A phenylalanine on a strand with backbone free for pairing marked this site on the putative pre-16S rRNA nuclease from Helicobacter. Beside that strand lay a loop and a helix bearing several basic side chains.

Target sequence: MQSILALDIGLKRIGIAKSIHNIPIPLPPILRKNRNQAAKEVSQVICDSKIQTLIVGIPKESETAAEMERRIKHFVALLEIPDNIKIHFVDESFSSFEALQRMQGSKKSKKKDGTLDSLAAMIILERFLMSQK

Starting nanobody (VHH): QVQLVESGGGLVQAGGSLRLSCAASGFTVRGNSMRWYRQAPGKEREWVAAIMAGEDETYYADSVKGRFTISRDNAKNTVYLQMNSLKPEDTAVYYCNVLIEQPSGFVDRYWGQGTQVTVSA

Predicted starting complex, target first:
């Protein structure tokens, strides 16, 4: 089975999801206290996850898409990613919107559960897995 | 064909300086993020510095910040690493690296062959 890690690189947080037996699960997000700290922590998660493919969401269809794409690619360039791991940028134009829709139906505490901060990464990973079928 | 060739390594006394060069072909250094890594004997390869596509924004590992400067010369299609105030702990093989995004969204990574830097006490 291929293991896949998905990143949703935001301005303040990095959402993370991993596939287990083709089933996506959310992982705890990483808070961006500073650039080097965030890059080191993400790199460690990548290494520890023993994955074969890293996918990174890139927004393509918003007014801020070009600037967000630049920031995301700058951050990815700082990561230490084992050579055997394939890197793939994927279109995530609607994953943040879908995450918001899912959150609107929840009565759970938004701030206590890191799952909400990784929901966009989950959606990115779900879409990628469906595209592989 | 993408190729990276590092040069400028050598033996230098602690406190000295070296400038490494990374000559690139098959892509433009202006259009792609370029990185320097190093690997000391028996240790994992570690990131040292990066210069971003297009805007010359630079980033450094904490261990080299203030001592090393990454730059590029777009006309020569070459990236440099200026290393000042060298310490024995800087002894390593230094590698140049580029990230190249294909139209499919896959990202290829290319490494040079490395150049040895040895800093004597």

Every structure and binding outcome here came from computation, and nothing was measured. Residues are numbered sequentially along each chain, without an antibody numbering scheme.

The first design carried S33I/Y59L. In CDR1, S33 had only grazed target A77, while Y59 in CDR2 had rested against target R35 and L78. Predicted binding was on par with the start, which remained the running best. I33 met target K73 and A77, and L59 kept the tyrosine's partners and added H74, but binder L99 lost touch with target A77. Gains and losses may have cancelled.

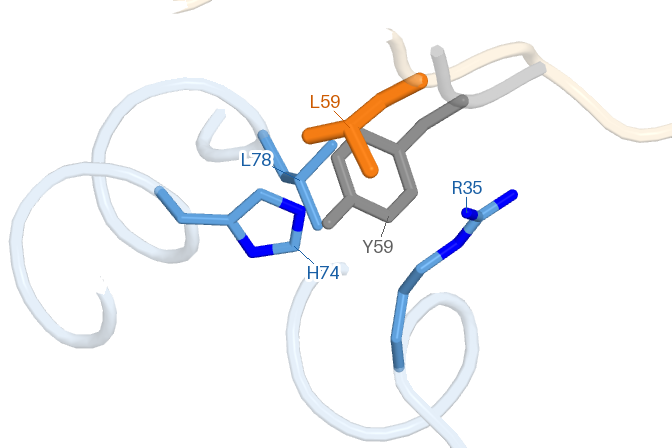
Y59L is shown near target R35, H74 and L78, with the old side chain gray, the new one orange and target residues blue. The close-ups each come from a single predicted structure, whose polar contacts are dashed; the text counts only contacts that most of the models share.

L99V/G105A changed two CDR3 residues: L99 had leaned on target A77, and G105 had shared a backbone hydrogen bond with target F89. The pair was predicted to be a large setback and was dropped. No reliable bound arrangement emerged, so contacts could not explain the loss.

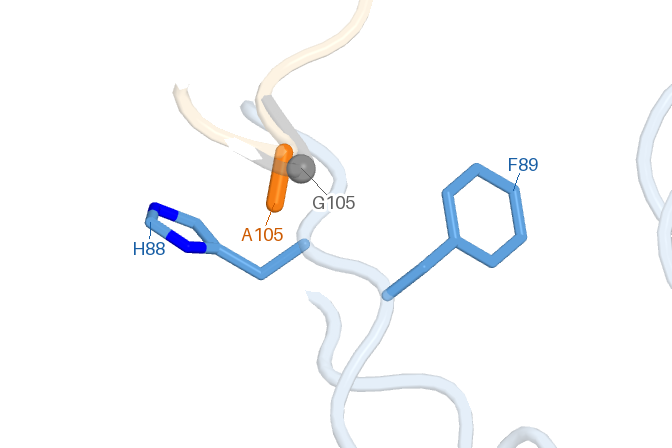
G105A is shown beside target H88 and F89.

In A50F/V107R, the CDR2 alanine had brushed target L78, and the CDR3 valine had lain against target I87 and F89 while bonding to the I87 backbone. The computed verdict was far worse than the start, and the binder could not be placed with confidence. A charge on that hydrophobic patch or crowding by the new ring could have been responsible.

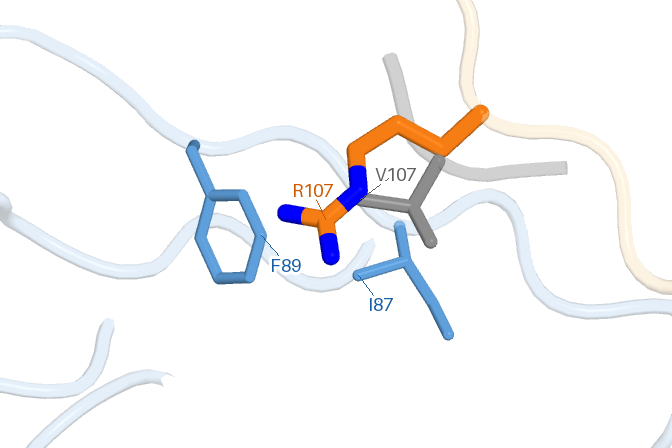
V107R is laid onto the earlier design's pose, with target I87 and F89.

G105I/V107L replaced both CDR3 residues that paired backbones with the target strand, at F89 and I87 respectively. Predicted affinity fell sharply relative to the running best, and no dependable pose remained. The larger side chains may have disturbed the pairing, though neither mutation could be blamed alone.

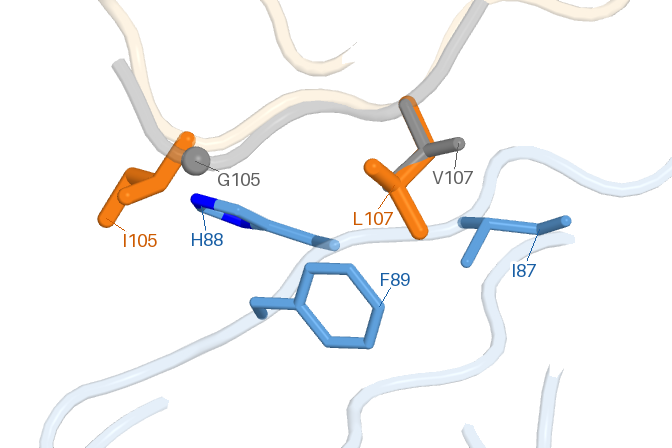
V107L and G105I are laid onto the earlier design's pose, with target I87, H88 and F89.

S33D/L99G altered two neighbours of target A77, which the serine had skimmed and the leucine had pressed against. With these mutations, modelled affinity dropped far below that of the start. D33 scarcely reached target K73 and G99 made no lasting contact, although binder E57 now met target H74. Glycine may have left CDR3 too flexible, with no salt bridge from the aspartate to compensate.

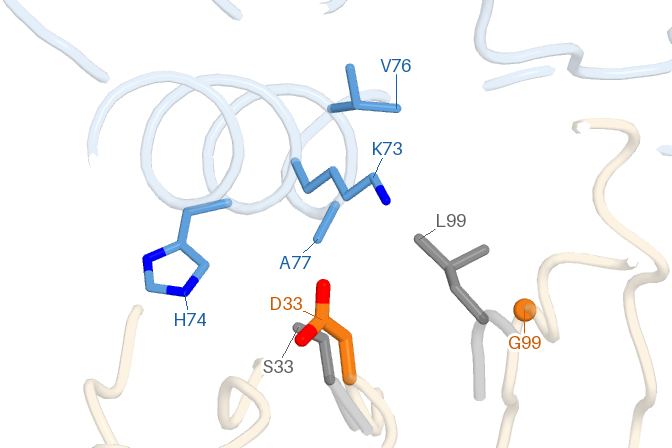
S33D and L99G appear with target K73, H74, V76 and A77.

R35T/G105N replaced the binder's CDR1 arginine, which had hydrogen-bonded to the backbone of target A77 and L79, and the glycine paired with target F89. This variant was expected to bind much more weakly than the running best. Its placement was uncertain. Threonine was probably too short to supply the arginine's bonds, but the asparagine could also have contributed.

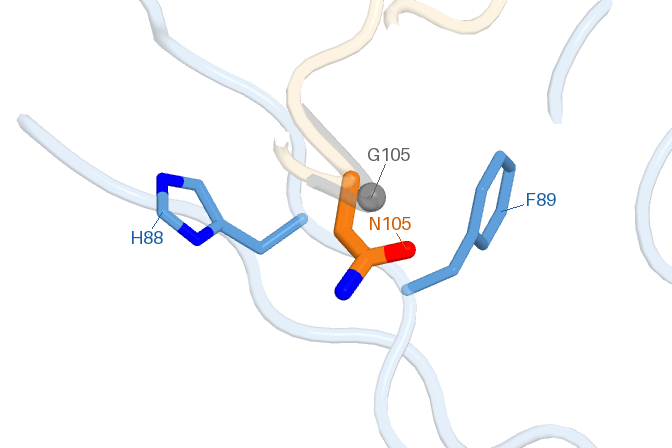
G105N is shown next to target H88 and F89.

Y59H/R109K changed the tyrosine lying on target R35 and L78, and a CDR3 arginine that had hydrogen-bonded to the backbone of target I81, P82, D83 and I85. The binder was predicted to be looser than the start. H59 kept both partners and added a hydrogen bond to target R35, whereas K109 lost all contact with target I81. Elsewhere, CDR2 gained bonds to target H74 but lost a salt bridge to target R70. Lysine probably could not span as many carbonyls as arginine's broad guanidinium group, though its effect was not isolated.

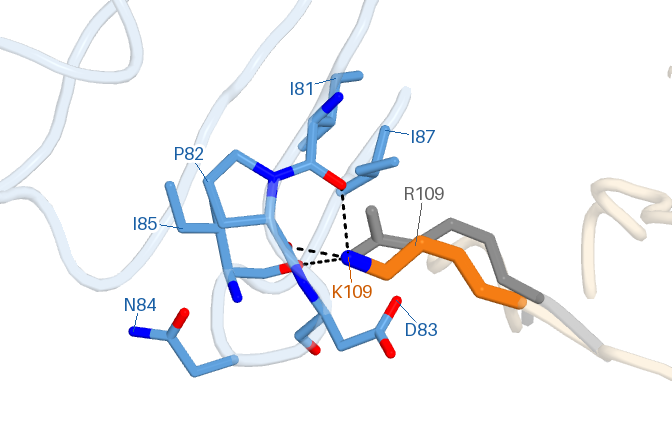
R109K is shown with target I81, P82, D83, N84, I85 and I87.

In F106A/V107I, the CDR3 phenylalanine had rested on target H88, and the valine on target I87 and F89. The prediction was a wash, so the start was retained. I107 preserved the valine's contacts, while A106 hardly reached the strand. Binder S104 lost its bond to target H88, and binder E57 and Y59 picked up target H74. The ring at 106 seemed dispensable, at least alongside isoleucine at 107.

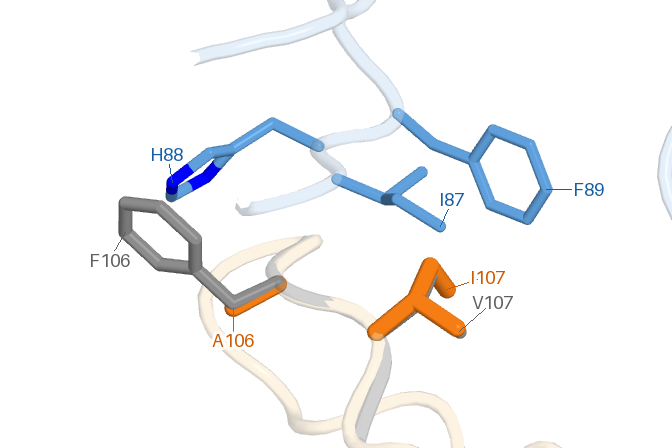
V107I and F106A appear beside target I87, H88 and F89.

L99W/V107M enlarged the leucine on target A77 and the valine on target I87 and F89. The computed call was much worse than the running best. W99 reached target V76, I81 and I87, and M107 kept the valine's contacts. However, binder E55 lost its salt bridge to target R70, and binder E101 came away from target F89. Accommodating the extra bulk may have shifted the binder at a cost that the new hydrophobic contacts did not repay.

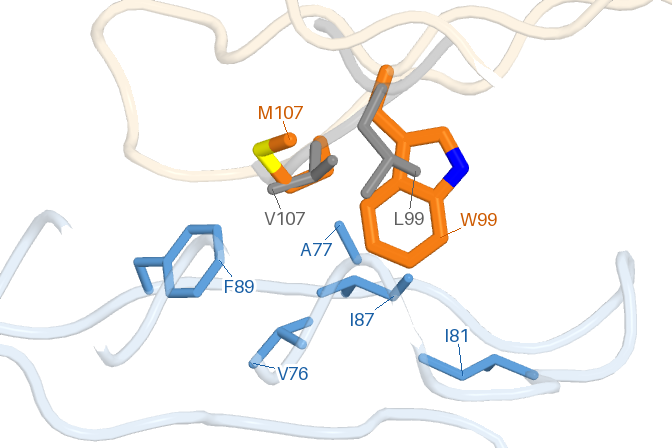
L99W and V107M are shown among target V76, A77, I81, I87 and F89.

F106L/R109T exchanged the ring on target H88 and the arginine bonded to the target loop around D83. Relative to the start, predicted affinity fell steeply, and no trustworthy complex was obtained. Since alanine had been tolerated at 106, the likelier cause was threonine's inability to reach the loop carbonyls.

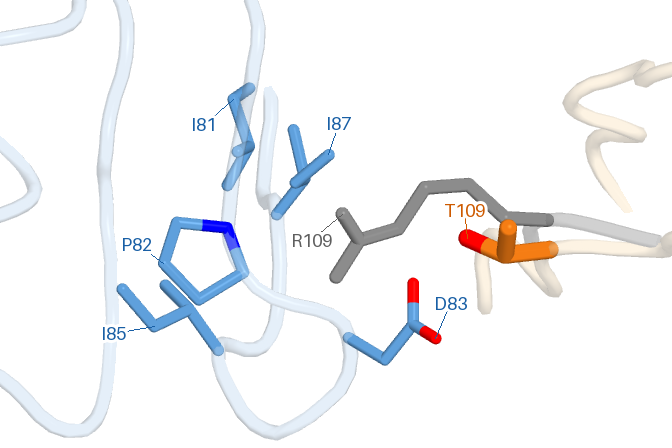
R109T is laid onto the earlier design's pose, with target I81, P82, D83, I85 and I87.

E55D/E57L modified two CDR2 glutamates that had both formed salt bridges with target R70, with E55 also lying against it. Through this pair the predicted affinity rose, and the design became the running best. D55 retained a salt bridge, while L57 only brushed target R70 and H74. The contacts did not explain the gain well. One short acid may have sufficed for the arginine, with less charge repulsion within CDR2.

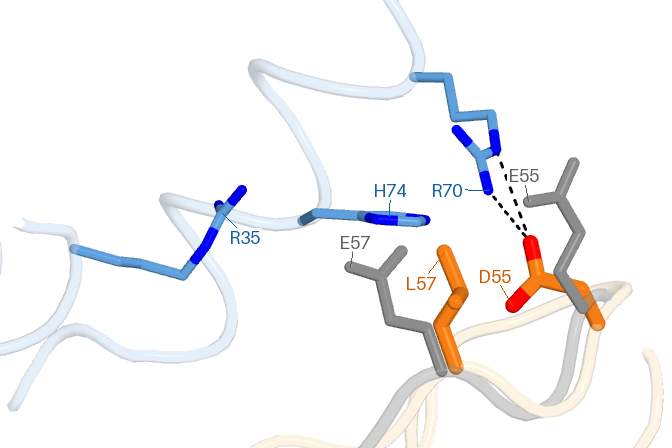
E55D and E57L are shown with target R35, R70 and H74.

On that new background came L99V/E101Q. L99 had touched target A77, and E101 in CDR3 had formed a salt bridge with target K73 while resting on target F89. The variant was expected to bind far more weakly than the running best and was set aside. It had no reliable pose. Removing the charge was a plausible cause, but L99V had now appeared in two large losses.

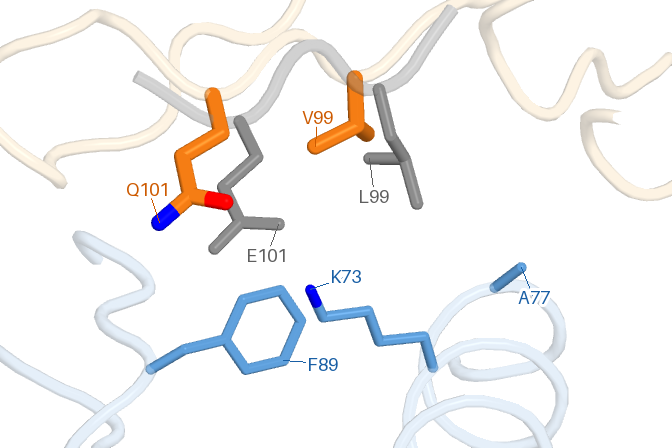
E101Q and L99V are laid onto the earlier design's pose, with target K73, A77 and F89.

G105R/F106W replaced the glycine paired with target F89 and the phenylalanine on target H88. The binder was predicted to be tighter than the running best, and both mutations were carried forward. R105 kept the backbone bond, lay against target F89 and formed a salt bridge with target E69, despite the nearby positive charges of target K60 and K73. W106 spread over target T53, K86, I87 and H88 and hydrogen-bonded to the histidine, while binder D55 gained a bond to target H74. Either the new charge pair or the broader ring could have helped. Glycine was evidently not required at 105, so the earlier losses could not be put down simply to adding a side chain there.

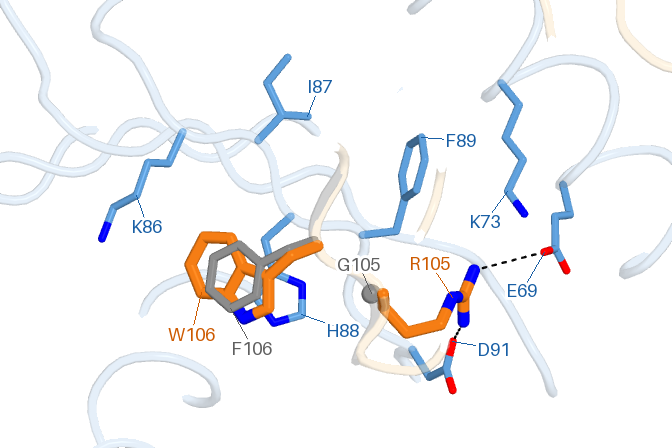
G105R and F106W appear with target E69, K73, K86, I87, H88, F89 and D91.

L57E/W106R restored glutamate where leucine had grazed target R70 and H74, and replaced the tryptophan covering target T53 and K86 through H88. It was a predicted setback against the running best and was not kept. E57 touched target H74 without regaining its salt bridge, and R106 held only target H88. Lost aromatic coverage, the returning charge or both may have mattered.

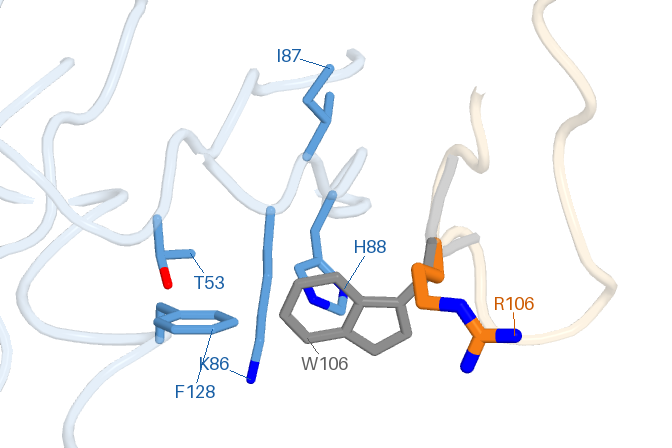
W106R is shown with target T53, K86, I87, H88 and F128.

W106T/R109G changed the same tryptophan on the target strand and the arginine bonded to the backbone of target I81, P82, D83 and I85. The computed verdict was far worse than the running best, with no credible bound pose. These small residues probably gave up both the strand coverage and the loop's hydrogen bonds.

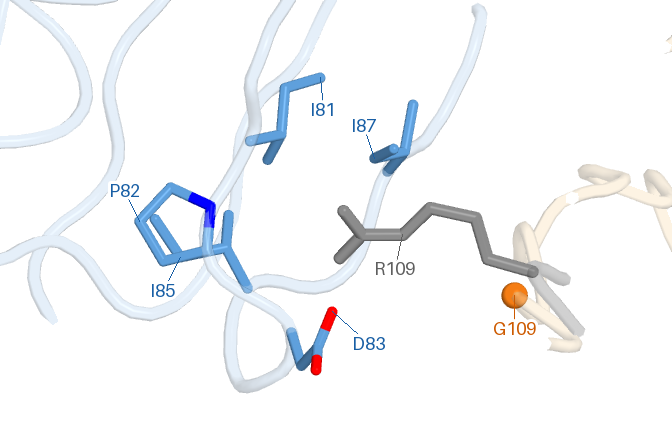
R109G is laid onto the earlier design's pose, with target I81, P82, D83, I85 and I87.

The best design overall was E55D/E57L/G105R/F106W, which had a confidently modelled interface and was predicted to bind better than the start.

Final sequence: QVQLVESGGGLVQAGGSLRLSCAASGFTVRGNSMRWYRQAPGKEREWVAAIMAGDDLTYYADSVKGRFTISRDNAKNTVYLQMNSLKPEDTAVYYCNVLIEQPSRWVDRYWGQGTQVTVSA

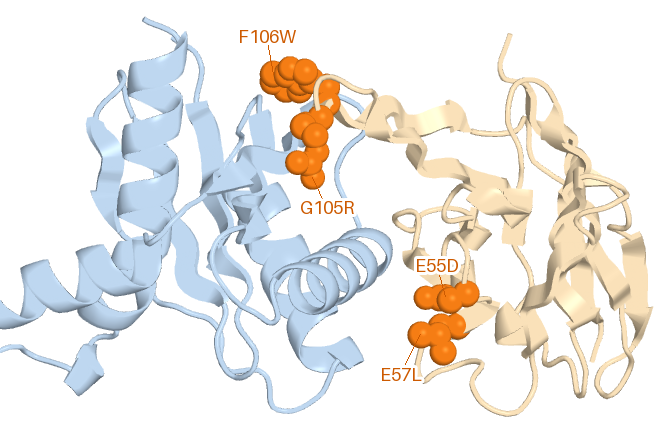
The whole final complex is shown with the target pale blue, the binder pale orange and side chains that differ from the start as orange spheres.

The predictions favored a CDR3 that paired its backbone with target I87 and F89, carrying arginine at 105 near target E69, tryptophan at 106 over target H88, and valine or isoleucine at 107. They also favored arginine at 109 for the target loop's carbonyls and, in CDR2, aspartate at 55 facing target R70 with leucine at 57. Binder R35, L99 and E101 were best retained against the target helix, while framework Y37, R45, W47 and W111 supplied untested contacts with the target loop. Designs that shrank or enlarged L99, replaced R35, E101 or R109, or put arginine, leucine or methionine at 107 fared poorly. Because all mutations came in pairs, each single-position preference remained an inference.